The target is a bacterial transposase, possibly a single domain of it.

Target sequence: MARRKFDKQFKNSAVKLILEEGYSVKEVSQELEVHANSLYRWVQEVEEYGESAFPGNGTALADAQHKIKLLEKENRYLQEELELLKKFRVFLKRSK

Starting antibody Fv, numbered sequentially along each chain: VH: QVQLVQSGAEVKKPGASVKVSCKASGYTSTNYFITWVRQAPGQGLEWMGWINPKSGTTNYAQRLQGRVTMTTDTSTSTAYMELRSLRSDDTAVYYCARYSPWGDRPGKNYKYPWGQGTLVTVSS VL: DIQMTQSPSSLSASVGDRVTITCRASQSIDDVLNWYQQKPGKAPKLLISAASNLQSGVPSRFSGSGSGTDFTLTISSLQPDDFATYYCQQTATRVFTFGQGTKLEIK

Co-folded model of the target and the binder:
């Protein structure tokens, strides 16, 4: 299988399926096409670090132009999250 | 470390409802579900459903859909299971138990405590 | 729903015997399988998680094995305290399923 990059939001959403929604690692691995070993590592990281799991770069806000760049980055992130939730919605319909 | 204490035995008539409580002592930040399992006299264990206290998410056994409601009160660390429209074949001991979806992995030692059980007798 | 079938439904054995109880899943559950011991009037007690992970305080004469659909609980040398009913349980899906139980009786 091709190796994929996963951002923090994807990892957190995948882990929530396991820790909060009761789906097994096997179910999530198969439906989201994520190797089970990755899911085990992500669950372990969330259990150990909570909201500090999957650290990323911070952005300092200095003026209106920097705030616009931050908001543009956040907008792109939210668009990617919507794509993930679309795939996840299909998964939930099949798991029902 | 964590102990689950359930409410006392109940005698009900057919058509009534029952609400069994399950109080946890010894809080933890570990993610967990509260599961409910019942056992009719002389019979095996029947899974009824679970609730995640953090998210409020529930999942019920299909045979019980429409008759069961599971809730939690986080301020008192108490889970509740309500079964409505009781029938004589609902006579059973009702157990609550904690389950951690991650806790069964090698090298992880999450305990799965069970409550002492609550006998619910449904008779006319 | 995944169905769990235990075999045998009941078993008579003597102290010192080696006892084997099996559990079969209707589809693969990898190793996501628990074994419980239950004595009359008591809540079930978890013995083994993840098919083979012996819980703290459980005697080493208990062992579990298996993966996929076929699982085994073994008691290497039966003791008087081991006469009970044993249940397997899968938690590989959001619907947790128990086997029907195996009653282990003294011969």
């Amino acid at each position: 299988m091709a190796r994929r990059k996963f951002d923090k939001q994807f990892k957190n959403s995948a882990v929530k399926l396991i820790l909060e929604e009761g789906y097994s690692v096997k179910e999530v691995s198969q439906e989201l096409e994520v190797h089970a070993n990755s899911l085990y590592r992500w669950v372990q990281e969330v259990e150990e670090y909570g909201e500090s799991a999957f650290p990323g770069n911070g952005t300092a806000l200095a003026d209106a132009q920097h705030k616009i760049k931050l908001l543009e980055k956040e907008n792109r992130y939210l668009q990617e999250e919507l794509e993930l939730l679309k795939k996840f919605r299909v998964f939930l319909k099949r798991s029902k | 470390q964590v102990q689950l204490v359930q409410s006392g035995a109940e005698v009900k008539k057919p058509g009534a409802s029952v609400k069994v409580s399950c109080k946890a002592s010894g809080y933890t930040s570990t993610n967990y579900f509260i599961t409910w399992v019942r056992q009719a006299p002389g019979q095996g264990l029947e899974w009824m459903g679970w609730i995640n206290p953090k998210s409020g998410t529930t999942n019920y056994a299909q045979r019980l859909q429409g008759r069961v409601t599971m809730t939690t009160d986080t301020s008192t660390s108490t889970a509740y299971m309500e079964l409505r429209s009781l029938r004589s074949d609902d006579t059973a001991v009702y157990y609550c138990a904690r389950y951690s979806p991650w806790g069964d992995r090698p090298g992880k030692n999450y305990k799965y405590p069970w409550g002492q059980g609550t006998l619910v007798t449904v008779s006319s | 729903d995944i169905q769990m079938t235990q075999s045998p439904s009941s078993l008579s054995a003597s102290v010192g015997d080696r006892v084997t109880i099996t559990c079969r899943a209707s589809q693969s559950i990898d190793d996501v399988l628990n074994w419980y011991q239950q004595k009359p009037g008591k809540a079930p007690k978890l013995l083994i998680s993840a098919a083979s992970n012996l819980q703290s305080g459980v005697p080493s004469r208990f062992s579990g094995s298996g993966s996929g659909t076929d699982f085994t609980l073994t008691i290497s040398s039966l003791q008087p305290d081991d006469f009970a009913t044993y249940y397997c349980q899968q938690t590989a899906t959001r619907v947790f399923t128990f086997g029907q139980g195996t009653k282990l009786e003294i011969k």

All structures and effects are computed rather than measured, each effect coming from a comparison of predicted interfaces.

## Round 1: VL T93N

VL T93N is predicted to leave the binder holding the target about as tightly as before. The threonine, in CDR-L3, rests against target E27. The asparagine cannot be placed reliably, but it is also small and polar and may serve equally well beside a glutamate. The starting sequence remains the working design.

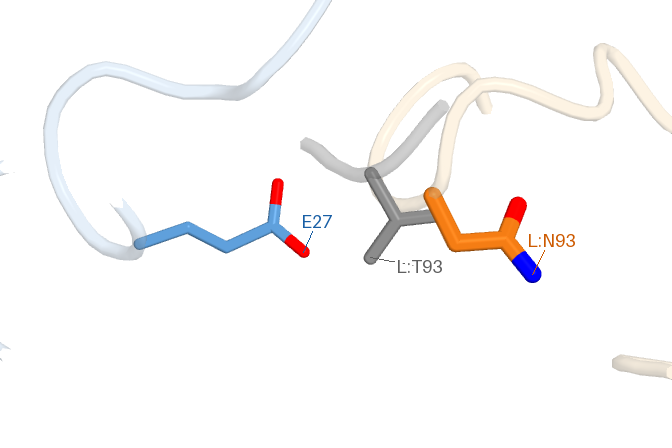
VL T93N beside target E27, with the old side chain in gray, the new one in orange and the target in blue. Dashes in these pictures mark polar contacts in a single prediction; the description keeps to bonds found in a majority of the models.

## Round 2: VL T93G

The substitution modeled here is VL T93G, and it appears to impair binding. Glycine removes the side chain that meets target E27, and the variant's geometry is uncertain. Since asparagine is tolerated, the position may need some side chain, either for contact or to limit loop flexibility. Threonine stays.

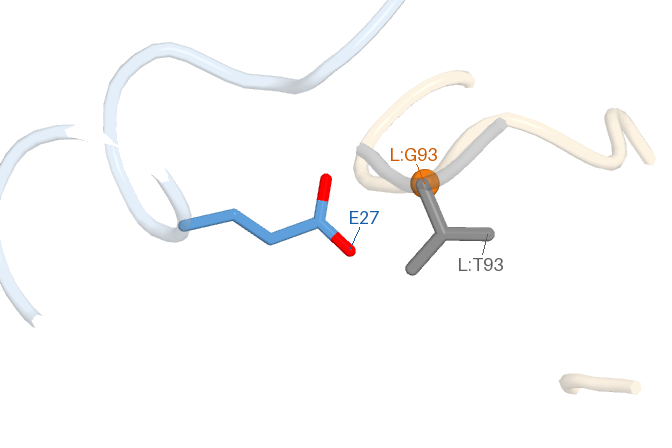
VL T93G, shown with target E27.

## Round 3: VL R94F

Once VL R94F is introduced, the binder is expected to bind more loosely. The CDR-L3 arginine donates a hydrogen bond to the backbone of target E21 and lies against target loop residues G22 and Y23. The phenylalanine's position is unresolved, but its ring cannot supply that bond, which may explain the loss. It is not kept.

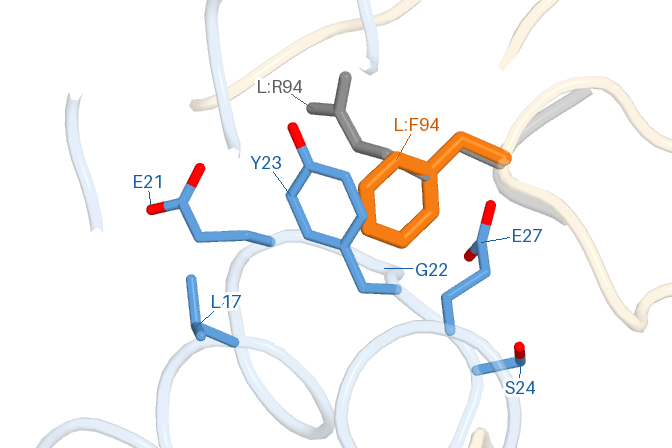
VL R94F laid onto the earlier design's pose, near target E21, G22, Y23 and S24.

## Round 4: VL R94N

By prediction, VL R94N leaves the binder attached less tightly, so arginine is retained. Asparagine can donate hydrogen bonds, but it may be too short to reach the target E21 backbone while also covering G22 and Y23. No dependable structure is available to confirm this.

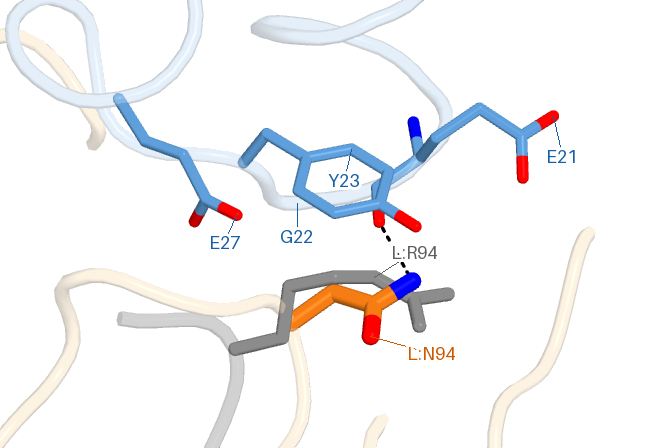
VL R94N with target E21, G22, Y23 and E27.

## Round 5: VH T57I

VH T57I is modeled in this case, and it appears to leave binding essentially unaffected. The threonine, in CDR-H2, sits against target E21. Isoleucine keeps the branched shape, drops the hydroxyl and adds bulk. Its contacts are uncertain, but the result suggests that the hydroxyl is dispensable. The working design is unchanged.

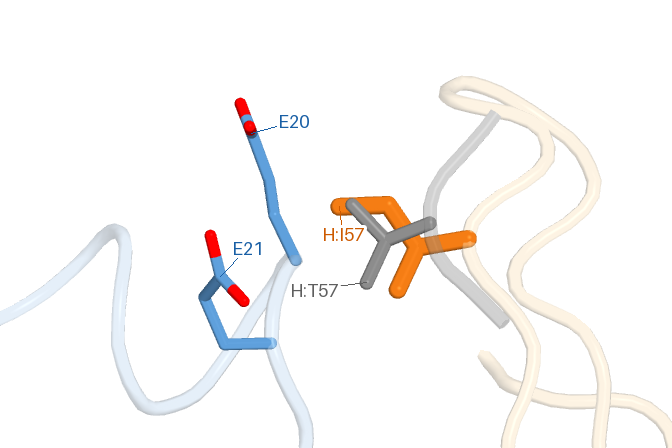
VH T57I beside target E20 and E21.

## Round 6: VL R94W

With VL R94W in place, the binder is predicted to hold the target more loosely. Tryptophan offers a broad surface and a hydrogen bond donor, but it finds no well-defined placement. Its rigid ring may be unable to reproduce arginine's contacts with target E21, G22 and Y23. Like phenylalanine and asparagine, it also removes a positive charge near target glutamates. Arginine stays.

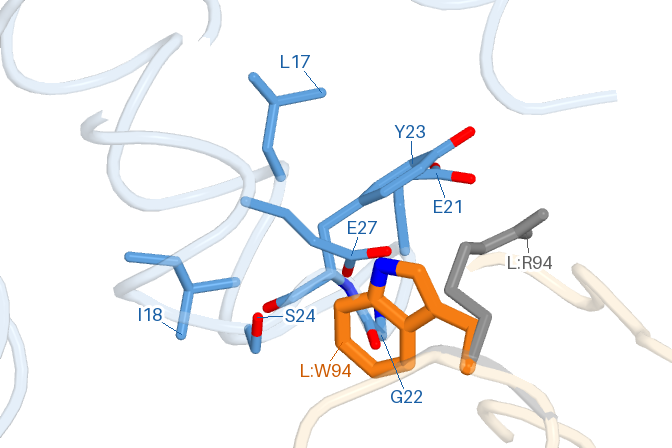
VL R94W laid onto the earlier design's pose, with target residues including E21, G22 and Y23.

## Round 7: VH N31D

VH N31D probably leaves the binder less tightly bound, according to the prediction, and is dropped. The CDR-H1 asparagine touches target L19. Aspartate has nearly the same shape, so its charge is the likely cause: a carboxylate is poorly suited to a leucine neighbor and could be repelled by target E47. The variant's actual contacts are unclear.

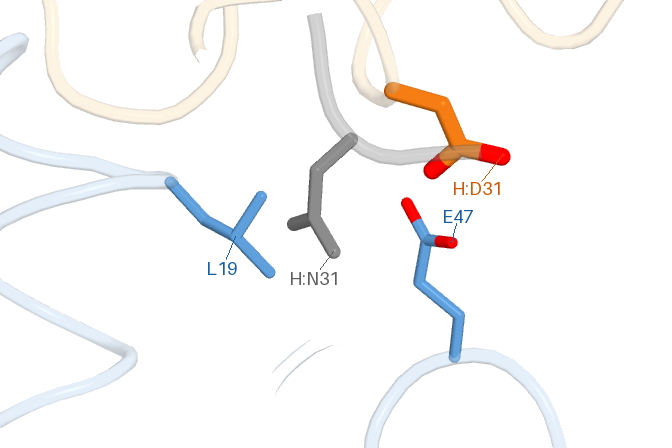
VH N31D with target L19 and E47.

## Round 8: VH T57V

This round models VH T57V, which appears to enhance binding. Valine lies against target E21 just as threonine does, with a methyl group in place of the hydroxyl. The unchanged contact does not itself explain the gain. A nonpolar surface may better suit the glutamate's methylene groups, with isoleucine's extra bulk canceling that benefit. VH T57V enters the working design.

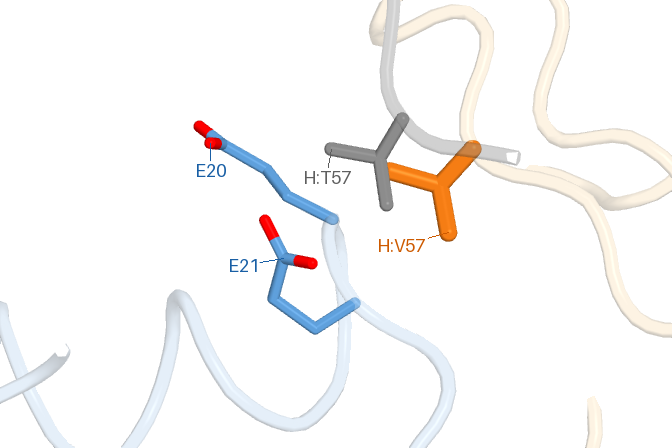
VH T57V beside target E20 and E21.

## Round 9: VL D31S

Once VL D31S is made, computed binding is far weaker. This CDR-L1 aspartate has no consistent contact with the target, and the serine variant cannot be positioned with confidence, so contacts do not account for the loss. The charge may act at a distance or support the loop's shape. Aspartate is retained.

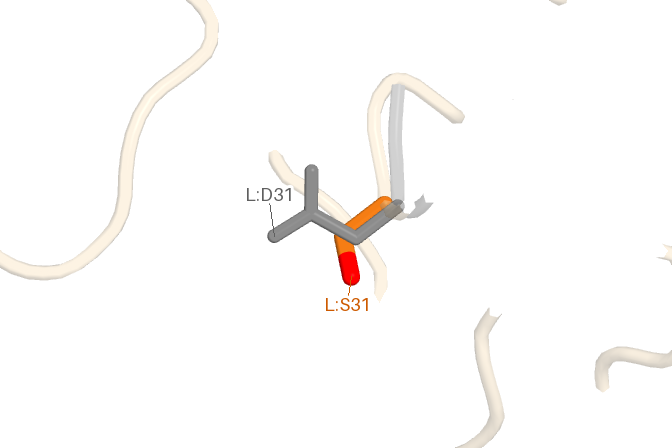
VL D31S laid onto the earlier design's pose, with no target residue close enough to draw.

## Round 10: VL D30E

VL D30E is expected to leave the binder much less tightly bound. The aspartate, also in CDR-L1, lies against target K26 and forms a salt bridge with it. Glutamate preserves the charge but adds a methylene group, which suggests a problem of length or flexibility, although its placement is uncertain. The substitution is set aside.

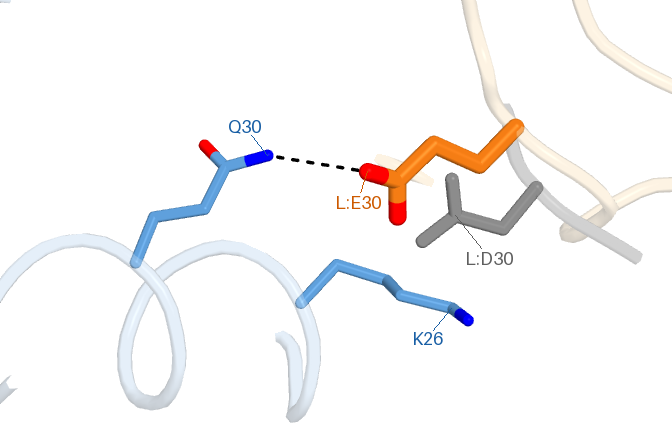
VL D30E with target K26 and Q30.

## Round 11: VH Y110W

The modeled change is VH Y110W, and it appears to impair binding severely. The CDR-H3 tyrosine forms a hydrogen bond with target E47. Tryptophan is larger and carries its donor at a different point on the ring, so it may miss the glutamate or crowd the loop. Its structure is too uncertain to distinguish these possibilities. Tyrosine stays.

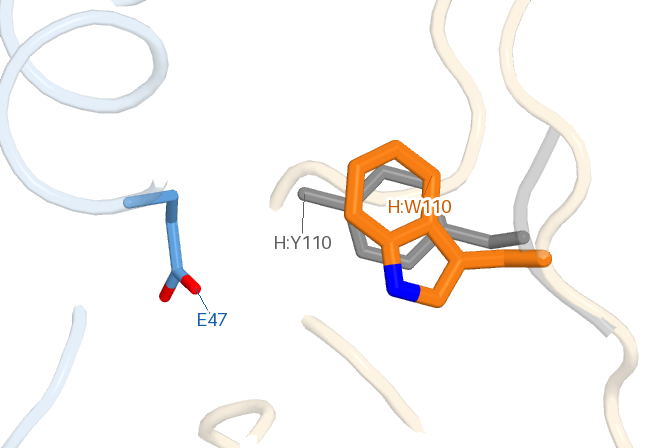
VH Y110W beside target E47.

## Round 12: VH N31G

With VH N31G introduced, the binder is predicted to bind far more loosely. In the current working design, the asparagine touches target L19 and also hydrogen bonds to target E47 through both backbone and side chain. Glycine gives no reliable arrangement, but it necessarily forfeits the side chain contacts and may loosen the backbone. Together with round 7, this suggests a need for a neutral donor, and asparagine is kept.

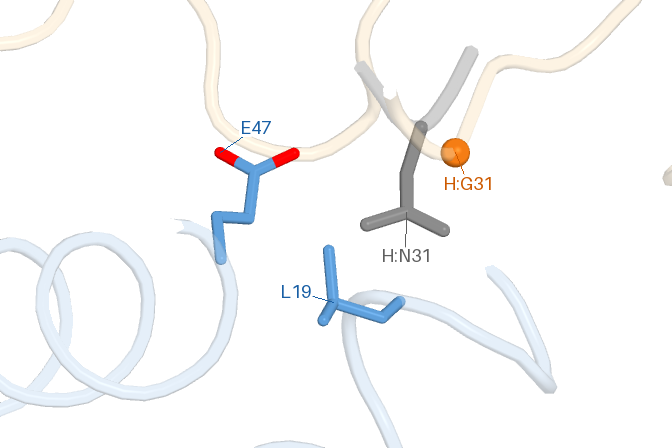
VH N31G laid onto the earlier design's pose, with target L19 and E47.

## Round 13: VL A92L

VL A92L is predicted to leave the binder holding the target more tightly. The CDR-L3 alanine contributes only a backbone hydrogen bond to target S24. Leucine preserves this bond and extends to target K26 and E27, plausibly covering the nonpolar stems of these charged side chains.

Elsewhere, VH F33 gains contact with target L19 and E21, and VH W102 with target Y40. Packing is lost between VH S55 and target E20 and between VL D30 and target K26, as is a hydrogen bond from VH K108 to target Q44. The benefit may therefore partly reflect a wider adjustment. The working design becomes VH T57V + VL A92L.

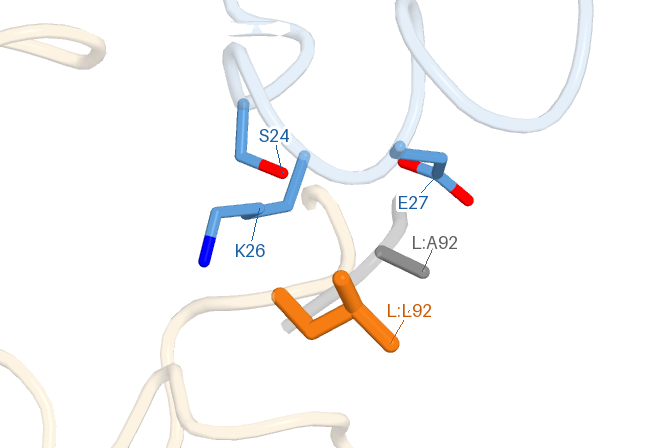
VL A92L with target S24, K26 and E27.

## Round 14: VL S28N

When VL S28N is modeled, binding appears largely unaffected. Neither residue makes a consistent target contact from this CDR-L1 position, which fits a neutral exchange of polar side chains. VH F33 loses contact with target E21, and VH W102 with target Y40 and E47, without evident cost. Serine is retained.

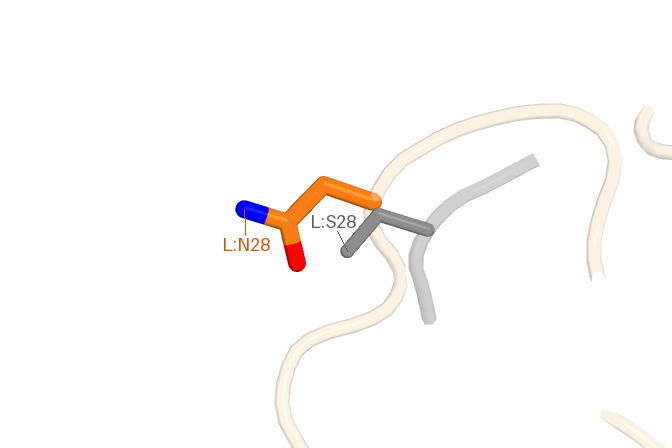
VL S28N, with no target residue close enough to draw.

## Round 15: VH S55M

Once VH S55M is in place, the binder is expected to bind more tightly. The CDR-H2 serine only grazes target E20, whereas the longer, flexible methionine settles against it. VH F33 also gains contact with that glutamate, while the salt bridge between VL D30 and target K26 disappears. Better coverage of target E20 plausibly outweighs this loss, and VH S55M is carried forward.

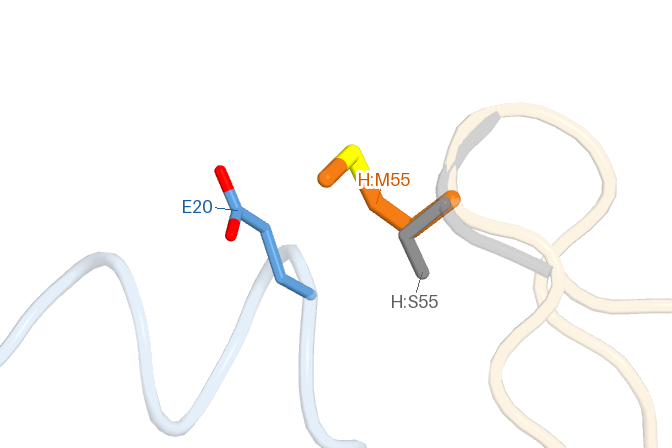
VH S55M beside target E20, with the old binder laid onto the new pose.

## Round 16: VH W102I

VH W102I leaves predicted binding about where it was. The CDR-H3 tryptophan spans target I18, L19, Y40, V43 and E47, of which isoleucine retains L19, Y40 and V43. VH N31 gains a hydrogen bond to target E47, and VL R94 loses one to target Y23. A smaller hydrophobic residue seems sufficient for this patch, but it brings no clear advantage, so tryptophan stays.

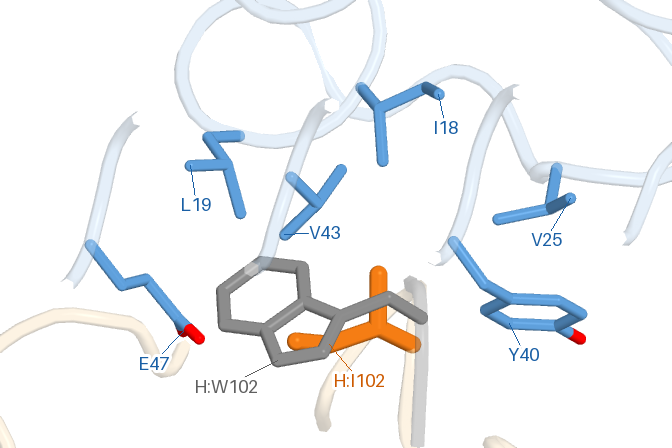
VH W102I with target I18, L19, V25, Y40, V43 and E47.

## Final design and target preferences

The best design is VH S55M + VH T57V + VL A92L. It is predicted to bind far better than the starting Fv, with moderate confidence in the modeled interface.

Final sequence: VH: QVQLVQSGAEVKKPGASVKVSCKASGYTSTNYFITWVRQAPGQGLEWMGWINPKMGVTNYAQRLQGRVTMTTDTSTSTAYMELRSLRSDDTAVYYCARYSPWGDRPGKNYKYPWGQGTLVTVSS VL: DIQMTQSPSSLSASVGDRVTITCRASQSIDDVLNWYQQKPGKAPKLLISAASNLQSGVPSRFSGSGSGTDFTLTISSLQPDDFATYYCQQTLTRVFTFGQGTKLEIK

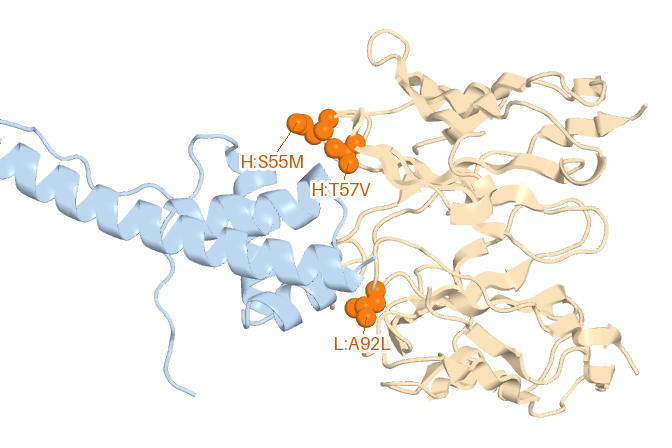
The final complex, with the target in pale blue, the binder in pale orange and the side chains that differ from the start as orange spheres.

The predictions favor a binder that surrounds target L19 to S24, where a helix runs into a loop. VH F33 and W50 supply aromatic surface, while VH N52, VL R94 and the backbone of VL L92 supply hydrogen bonds. Arginine is preferred at VL 94 and neutral asparagine at VH 31. The patch formed by target L19, Y40 and V43 accepts either tryptophan or isoleucine at VH 102.

The predicted gains come from nonpolar side chains placed against charged target residues: methionine at VH 55 against E20, compact valine at VH 57 against E21, and leucine at VL 92 against K26 and E27. The models also favor keeping aspartate at VL 30 and 31, the latter forming the salt bridge to target K26 in the final complex, and tyrosine at VH 110. VL D30 and VH Y110, however, are tested only in an earlier design and lack their original contacts in the final one.

The predictions disfavor glycine at VH 31 or VL 93, aspartate at VH 31, aromatic or short amide side chains at VL 94, and serine at VL 31. Even the seemingly conservative VL D30E and VH Y110W carry large predicted costs.